Scientist: How does a small binder hold a surface where greasy leucines and aromatic rings lie among lysines and arginines? It has to cover the nonpolar patches without leaving charges stranded. The target is the sensor of an ECF-type sigma factor from an unclassified Flavobacteriaceae bacterium, and the design is a 63-residue minibinder.

Target: MKTKTPYLLLLLAGVLISNTVWSQEEKSRFEELKAWKLSYIIENTEMNSKELEAYKCIFEDYENAYHNEIWTKVRQMRKALRKSMDTLDTASASAYISKLDAFEIKGLEMKHERNERLLKKISPKKVLNILYQEKRFDQELLNRIKNKSKKRK

Starting binder: MSAEDVQEVKDIAFMVLSNGGSLDDLVSAINELIADVAKEPHPEAAIRGLRQVIKEVEDPKNL

Structure prediction before any mutation:
Amino acid sequence: MKTKTPYLLLLLAGVLISNTVWSQEEKSRFEELKAWKLSYIIENTEMNSKELEAYKCIFEDYENAYHNEIWTKVRQMRKALRKSMDTLDTASASAYISKLDAFEIKGLEMKHERNERLLKKISPKKVLNILYQEKRFDQELLNRIKNKSKKRK
Amino acid sequence: MSAEDVQEVKDIAFMVLSNGGSLDDLVSAINELIADVAKEPHPEAAIRGLRQVIKEVEDPKNL
């Protein structure tokens, strides 16, 4: 029971006050990631204006849906697991595994449906390049971390 | 490594997680960075900051 968490409310209020100009809850790290990823894909693929409008819409729909329906739910489930790991019985462990598996399957289905939407608006060769650039973006994030202490020579 | 650099690593780390990236790959990448930072003349504050980033990305409340 969490009825005695006034410090959490004060922390949230402090964050809201300090970031009210930007609507900070709506301008989360997730929104920054989406903007960076979209920019990276656009800069590294060739799309005409009609294709670009379609891509932006499909991109926004998919990234939001994946974040809300997969990422946040898996995060909450993993949070619950870490709290209960030492006392977890076999049935509960099996249920967690099954739920995690179900989220992976749903994520793949969502990606498949996203790709089908892309193929309705953008040629398969261009869609293939988009998928390639999305993979490169994921690696770019990790490489930027690894190389943070190194200066370009 | 500056405190500003540590903040950027933190920002990118949460972006990786928001993108559905692997926690193990992320922690591995940060640990590689720590190994490189350890070679700097005054690495202690940066290493503390980077280890704190690892703690935060592994904390269930933030994942």

Colleague: In the starting model, the binder's first two helices lie against a mostly helical site, with nonpolar side chains near target L141, L142 and I145 and acidic ones paired with target R29, K148 and K150. Both the structures and the verdicts on whether binding rises, falls or holds come from computation, not measurement.

Scientist: In the first trial, what does I12L do to the binder's affinity?

Colleague: It raises predicted affinity greatly, and becomes the running best. In helix 1, isoleucine meets target L141, R144 and I145; leucine keeps the last two and trades L141 for W36. Binder N19 also gains target F137 and L141. Leucine branches farther from the backbone, which may let the helix seat better.

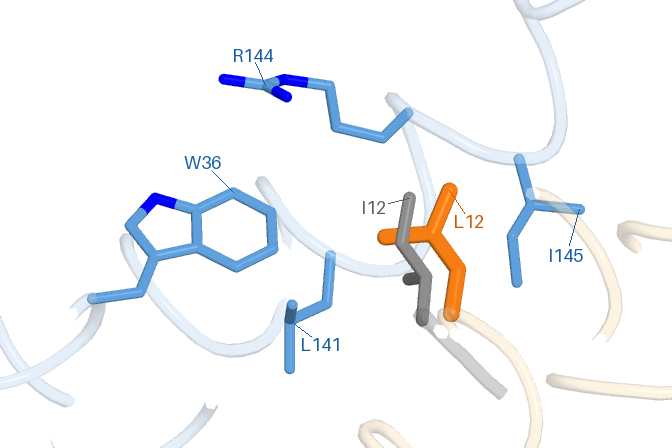
I12L beside target W36, L141, R144 and I145, with the old side chain gray, the new one orange and target residues blue. Only one of the repeated predictions is pictured each time, with dashes for its possible hydrogen bonds; only those that persist from model to model count as bonds in the text.

Scientist: Tell me plainly whether A13L with E56Y helps or harms.

Colleague: The pair harms predicted binding badly and is dropped. Position 13, in helix 1, only grazes target I145 as either residue, and position 56, in helix 3, has no lasting target contact either way. Binder L12 loses target W36, but the contacts don't really explain so large a fall.

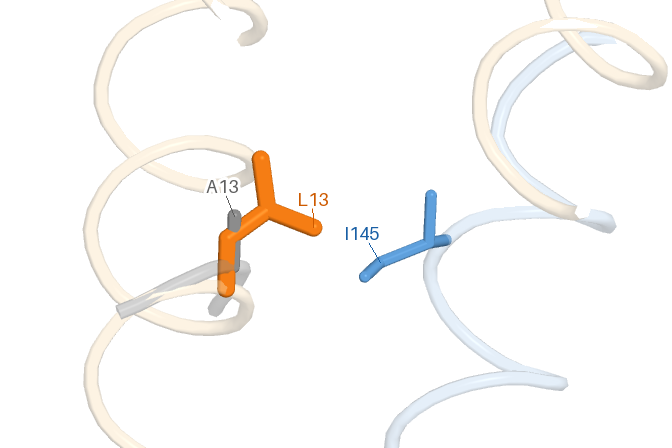
A13L near target I145, with the old binder laid onto the new pose.

Scientist: Could I30L cost the binder some grip?

Colleague: No, the predicted grip stays about as before, so I30 stays. Leucine at this helix 2 position rests against target I145, which isoleucine only brushes, but the closer contact brings no evident gain.

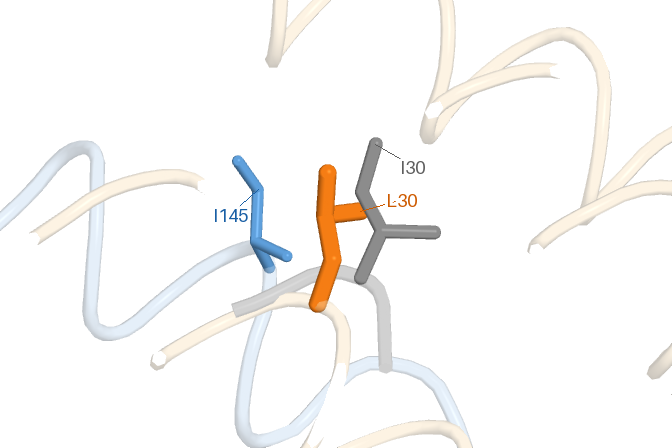
I30L beside target I145.

Scientist: How should P60F rank against the running best?

Colleague: Level with it in the predictions, so it isn't kept. Proline, in the binder's tail loop, hardly reaches target R78, while phenylalanine lies against W71, R75 and R78. However, the pose shifts and helix 1 loses contacts with target R29, E32 and W36, so gains and losses may cancel.

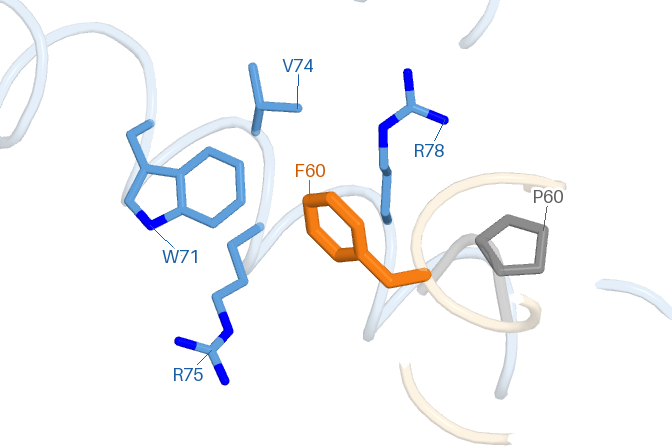
P60F with target W71, V74, R75 and R78, the old binder laid onto the new pose.

Scientist: Where does N19I land?

Colleague: Far below the running best in predicted binding, so N19 stays. This helix 1 asparagine hydrogen-bonds to target K37 and D138 while touching L33, F137 and L141. Isoleucine touches target L33 and D138 but cannot make those bonds, which probably leaves the charged groups poorly satisfied.

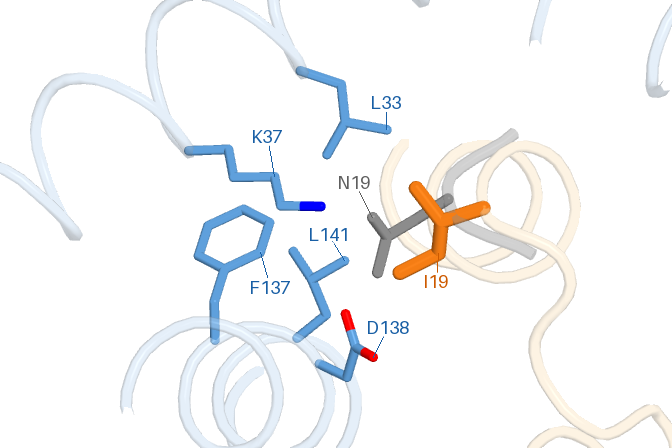
N19I among target L33, K37, F137, D138 and L141.

Scientist: What do L12I and N19L together do to affinity?

Colleague: They lower predicted affinity sharply and are discarded. Isoleucine at 12 regains target L141 and keeps the other contacts. Leucine at 19 touches target L33 and F137, but the hydrogen bonds vanish again. That fits a need for a polar group there, although undoing the earlier gain at 12 could also account for the fall.

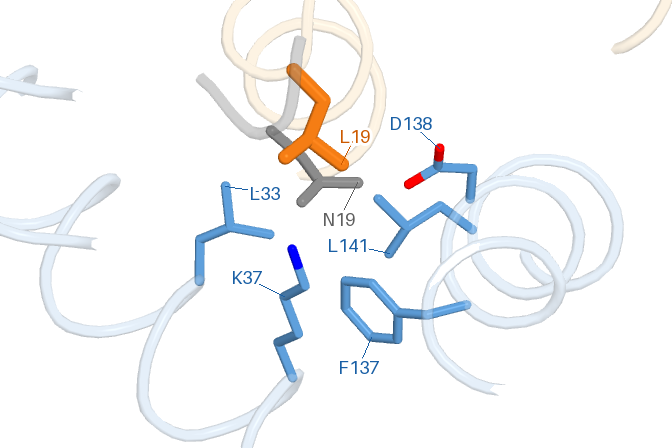
N19L among target L33, K37, F137, D138 and L141.

Scientist: Does K10Q with L12N help or harm?

Colleague: It harms modelled binding severely, so neither is kept. In helix 1, K10 has no steady target partner and glutamine just skims R75. Asparagine at 12 gives up target W36 and R144, lying against L141 and I145 in a shifted pose. A polar amide among those greasy side chains is the likelier culprit, though it isn't tested alone.

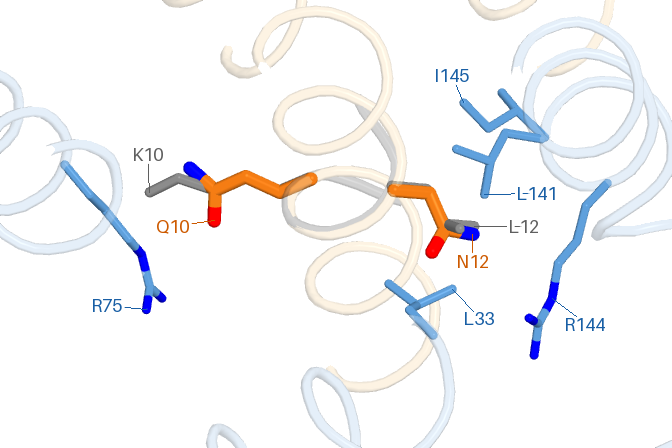
L12N and K10Q with target L33, R75, L141, R144 and I145, the old binder laid onto the new pose.

Scientist: Could P60Y loosen the grip?

Colleague: No, the predicted grip is much the same, and proline remains. Tyrosine spreads over target W71, V74, R75 and R78, with a backbone hydrogen bond to R78. As with phenylalanine, binder L12, F14 and M15 lose some contacts, so a ring in this loop seems to redistribute contact without net benefit.

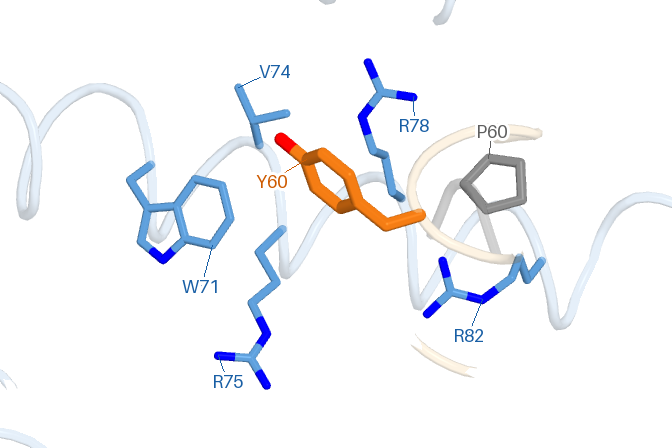
P60Y with target W71, V74, R75, R78 and R82, the old binder laid onto the new pose.

Scientist: How should M15F with V16Y be ranked?

Colleague: Above the running best in predicted binding, and both carry forward. In helix 1, methionine touches target E32, L33 and W36; phenylalanine instead nestles among F30, L33, K34, K37, F137 and L141. Tyrosine at 16 keeps valine's contacts with target L141 and L142 and adds D138. Broad rings plausibly cover the nonpolar surface and lysine stems better, but neither gets the credit alone. Binder L12 loses target W36, so that contact appears dispensable.

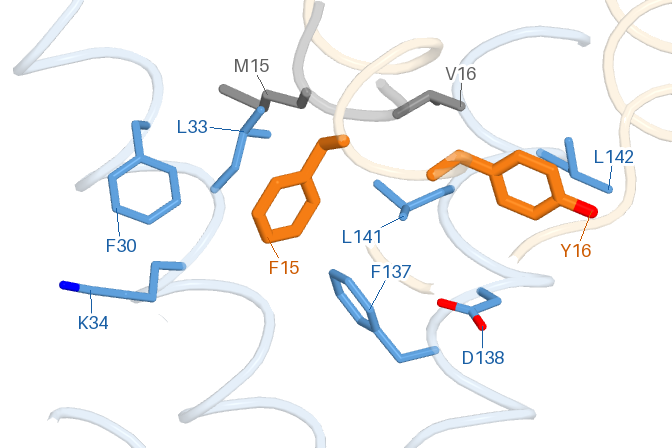
M15F and V16Y with target F30, L33, K34, F137, D138, L141 and L142.

Scientist: Where does D5E land relative to this new running best?

Colleague: On par in the predictions, so D5 stays. Early in helix 1, aspartate forms a salt bridge with target K148. The longer glutamate still touches K148 but pairs with R152, apparently an even exchange.

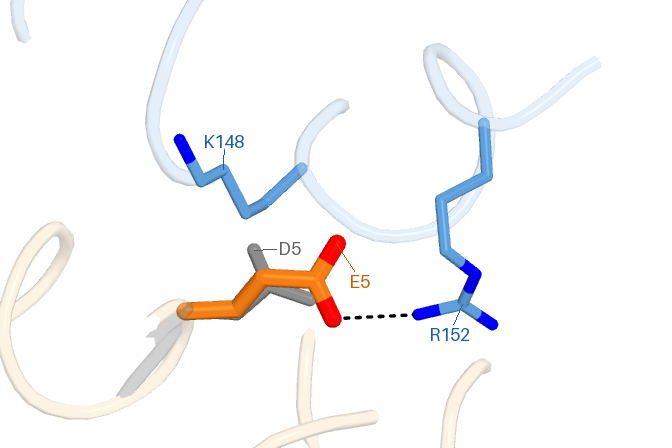
D5E with target K148 and R152.

Scientist: What does F15L with K61V do to affinity?

Colleague: It lowers predicted affinity a great deal and is set aside. Leucine at 15 keeps target L33, F137 and L141 but loses F30, K34 and K37. In the tail loop, valine at 61 touches target R78 instead of R82 and M85. I suspect the smaller side chain at 15 underfills its site, though the mutations aren't separated.

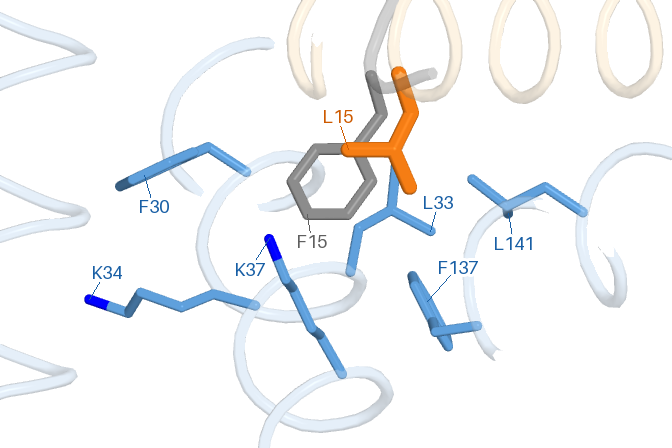
F15L among target F30, L33, K34, K37, F137 and L141.

Scientist: Plainly, does F14W with Y16V help or harm?

Colleague: It does heavy harm to predicted binding, so F14 and Y16 stay. In helix 1, phenylalanine at 14 lies against target W71 and R75, whereas tryptophan moves to R29 and F30. Valine at 16 loses target D138, and binder F15 slips from F30 and K37. These neighboring rings may fit as a group, and either mutation could upset them.

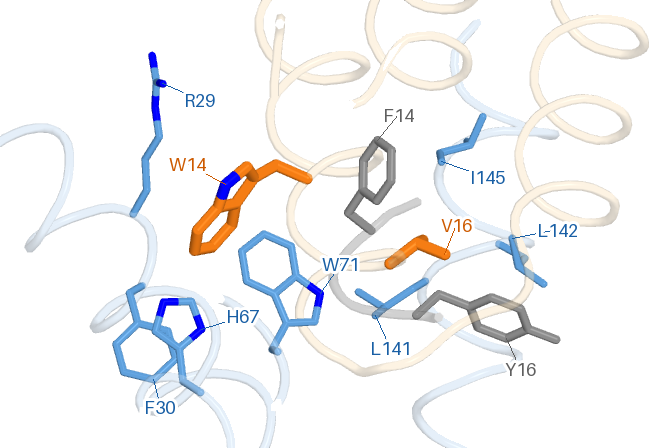
Y16V and F14W with target R29, F30, H67, W71, L141, L142 and I145.

Scientist: Could L17V with E40D cost some grip?

Colleague: No, the computed grip holds about steady, and the running best is unchanged. Valine at 17, in helix 1, touches target W71 just as leucine does. Loop residue E40 only brushes target S149, and aspartate has no lasting contact, so there seems little to lose.

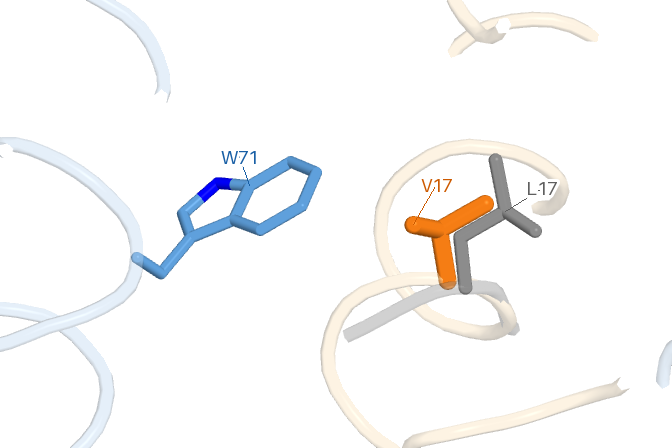
L17V beside target W71.

Scientist: How should E4Q with E32W rank?

Colleague: Level with the running best in the predictions, so neither is adopted. Position 4, in helix 1, has no steady target contact either way. At binder position 32, in helix 2, tryptophan lies against target K146 as glutamate does, so the added bulk finds no new partner.

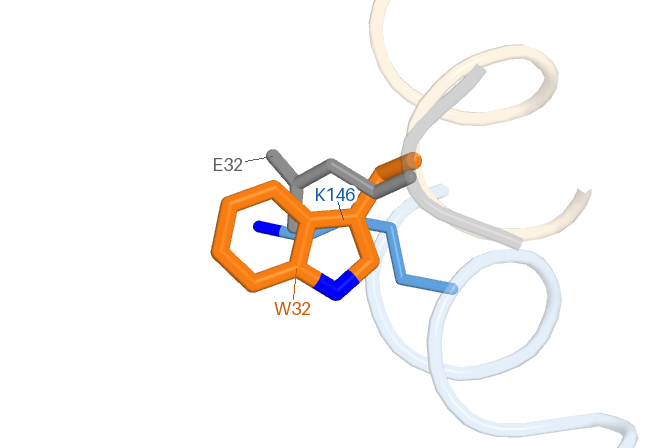
Binder mutation E32W beside target K146.

Scientist: Where does K61A land?

Colleague: On par in predicted binding, and lysine is retained. Alanine keeps target R82 and loses M85. The long side chain seems unnecessary, which strengthens the suspicion that F15L drove the earlier fall, though alanine and valine could behave differently.

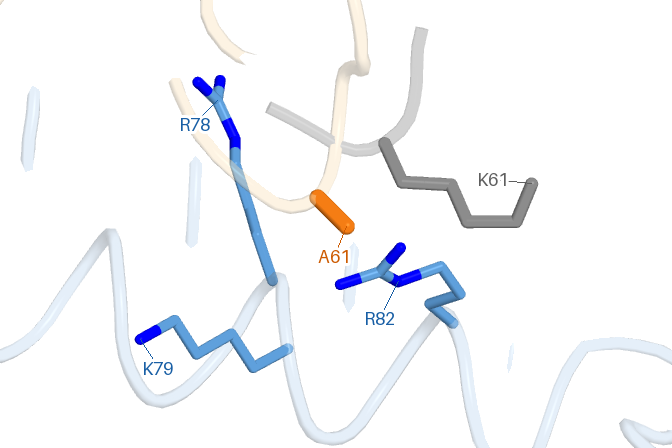
K61A with target R78, K79 and R82, the old binder laid onto the new pose.

Scientist: What does L26Y do to affinity?

Colleague: It lowers predicted affinity, so L26 stays. In helix 2, leucine sits against target L142, which tyrosine scarcely reaches. The binder's tail also loses its salt bridge to target R82 and a backbone hydrogen bond to R78. The larger, flatter side chain may fit this spot poorly.

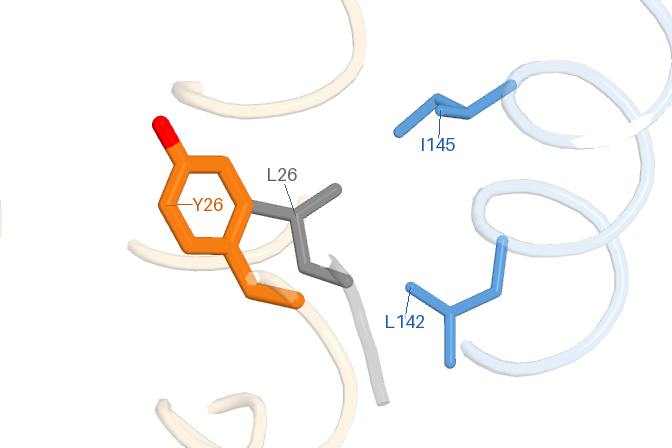
L26Y with target L142 and I145.

Scientist: Does V9I help or harm?

Colleague: Neither, really, in the predictions, so valine stays. In helix 1, isoleucine keeps target K148 and adds I145, while binder E8 loses some contact with K148. The extra carbon seems merely tolerated.

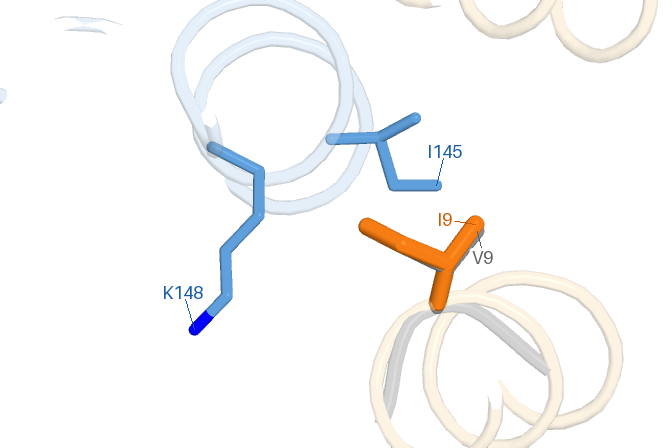
V9I with target I145 and K148.

Scientist: Which design is best overall?

Colleague: The one carrying I12L, M15F and V16Y. It is predicted to bind far better than the start, with a confidently modelled interface.

Its sequence: MSAEDVQEVKDLAFFYLSNGGSLDDLVSAINELIADVAKEPHPEAAIRGLRQVIKEVEDPKNL

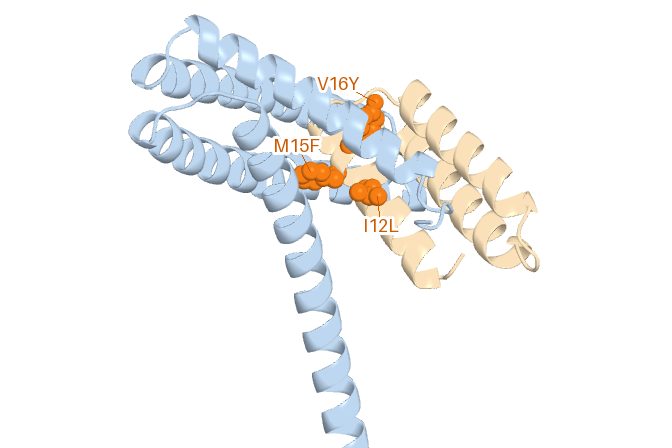
The whole final complex, target pale blue and binder pale orange, with side chains that differ from the start as orange spheres.

Scientist: So what does this target want from a binder?

Colleague: The predictions favor an interface carried by helix 1. They favor leucine at 12 against target R144 and I145, and phenylalanine at 15, among target F30, L33, F137 and L141, together with tyrosine at 16 over D138, L141 and L142. Position 19 does best as asparagine, hydrogen-bonded to target K37 and D138. Binder F14 against target W71 and R75, and L26 against L142, are worth preserving. At the edge, binder D5, E8, D11 and D59 pair with target lysine and arginine charges, though only D5 is varied.

Avoid a nonpolar replacement at 19, tyrosine at 26 and a return to isoleucine at 12. With less certainty, since these come in paired mutations, avoid a polar residue at 12, smaller side chains at 15 or 16, tryptophan at 14, and A13L with E56Y. Extra contact from positions 9, 30 or 60 brings no predicted gain; the models favor shape and polarity matched to the center of the site.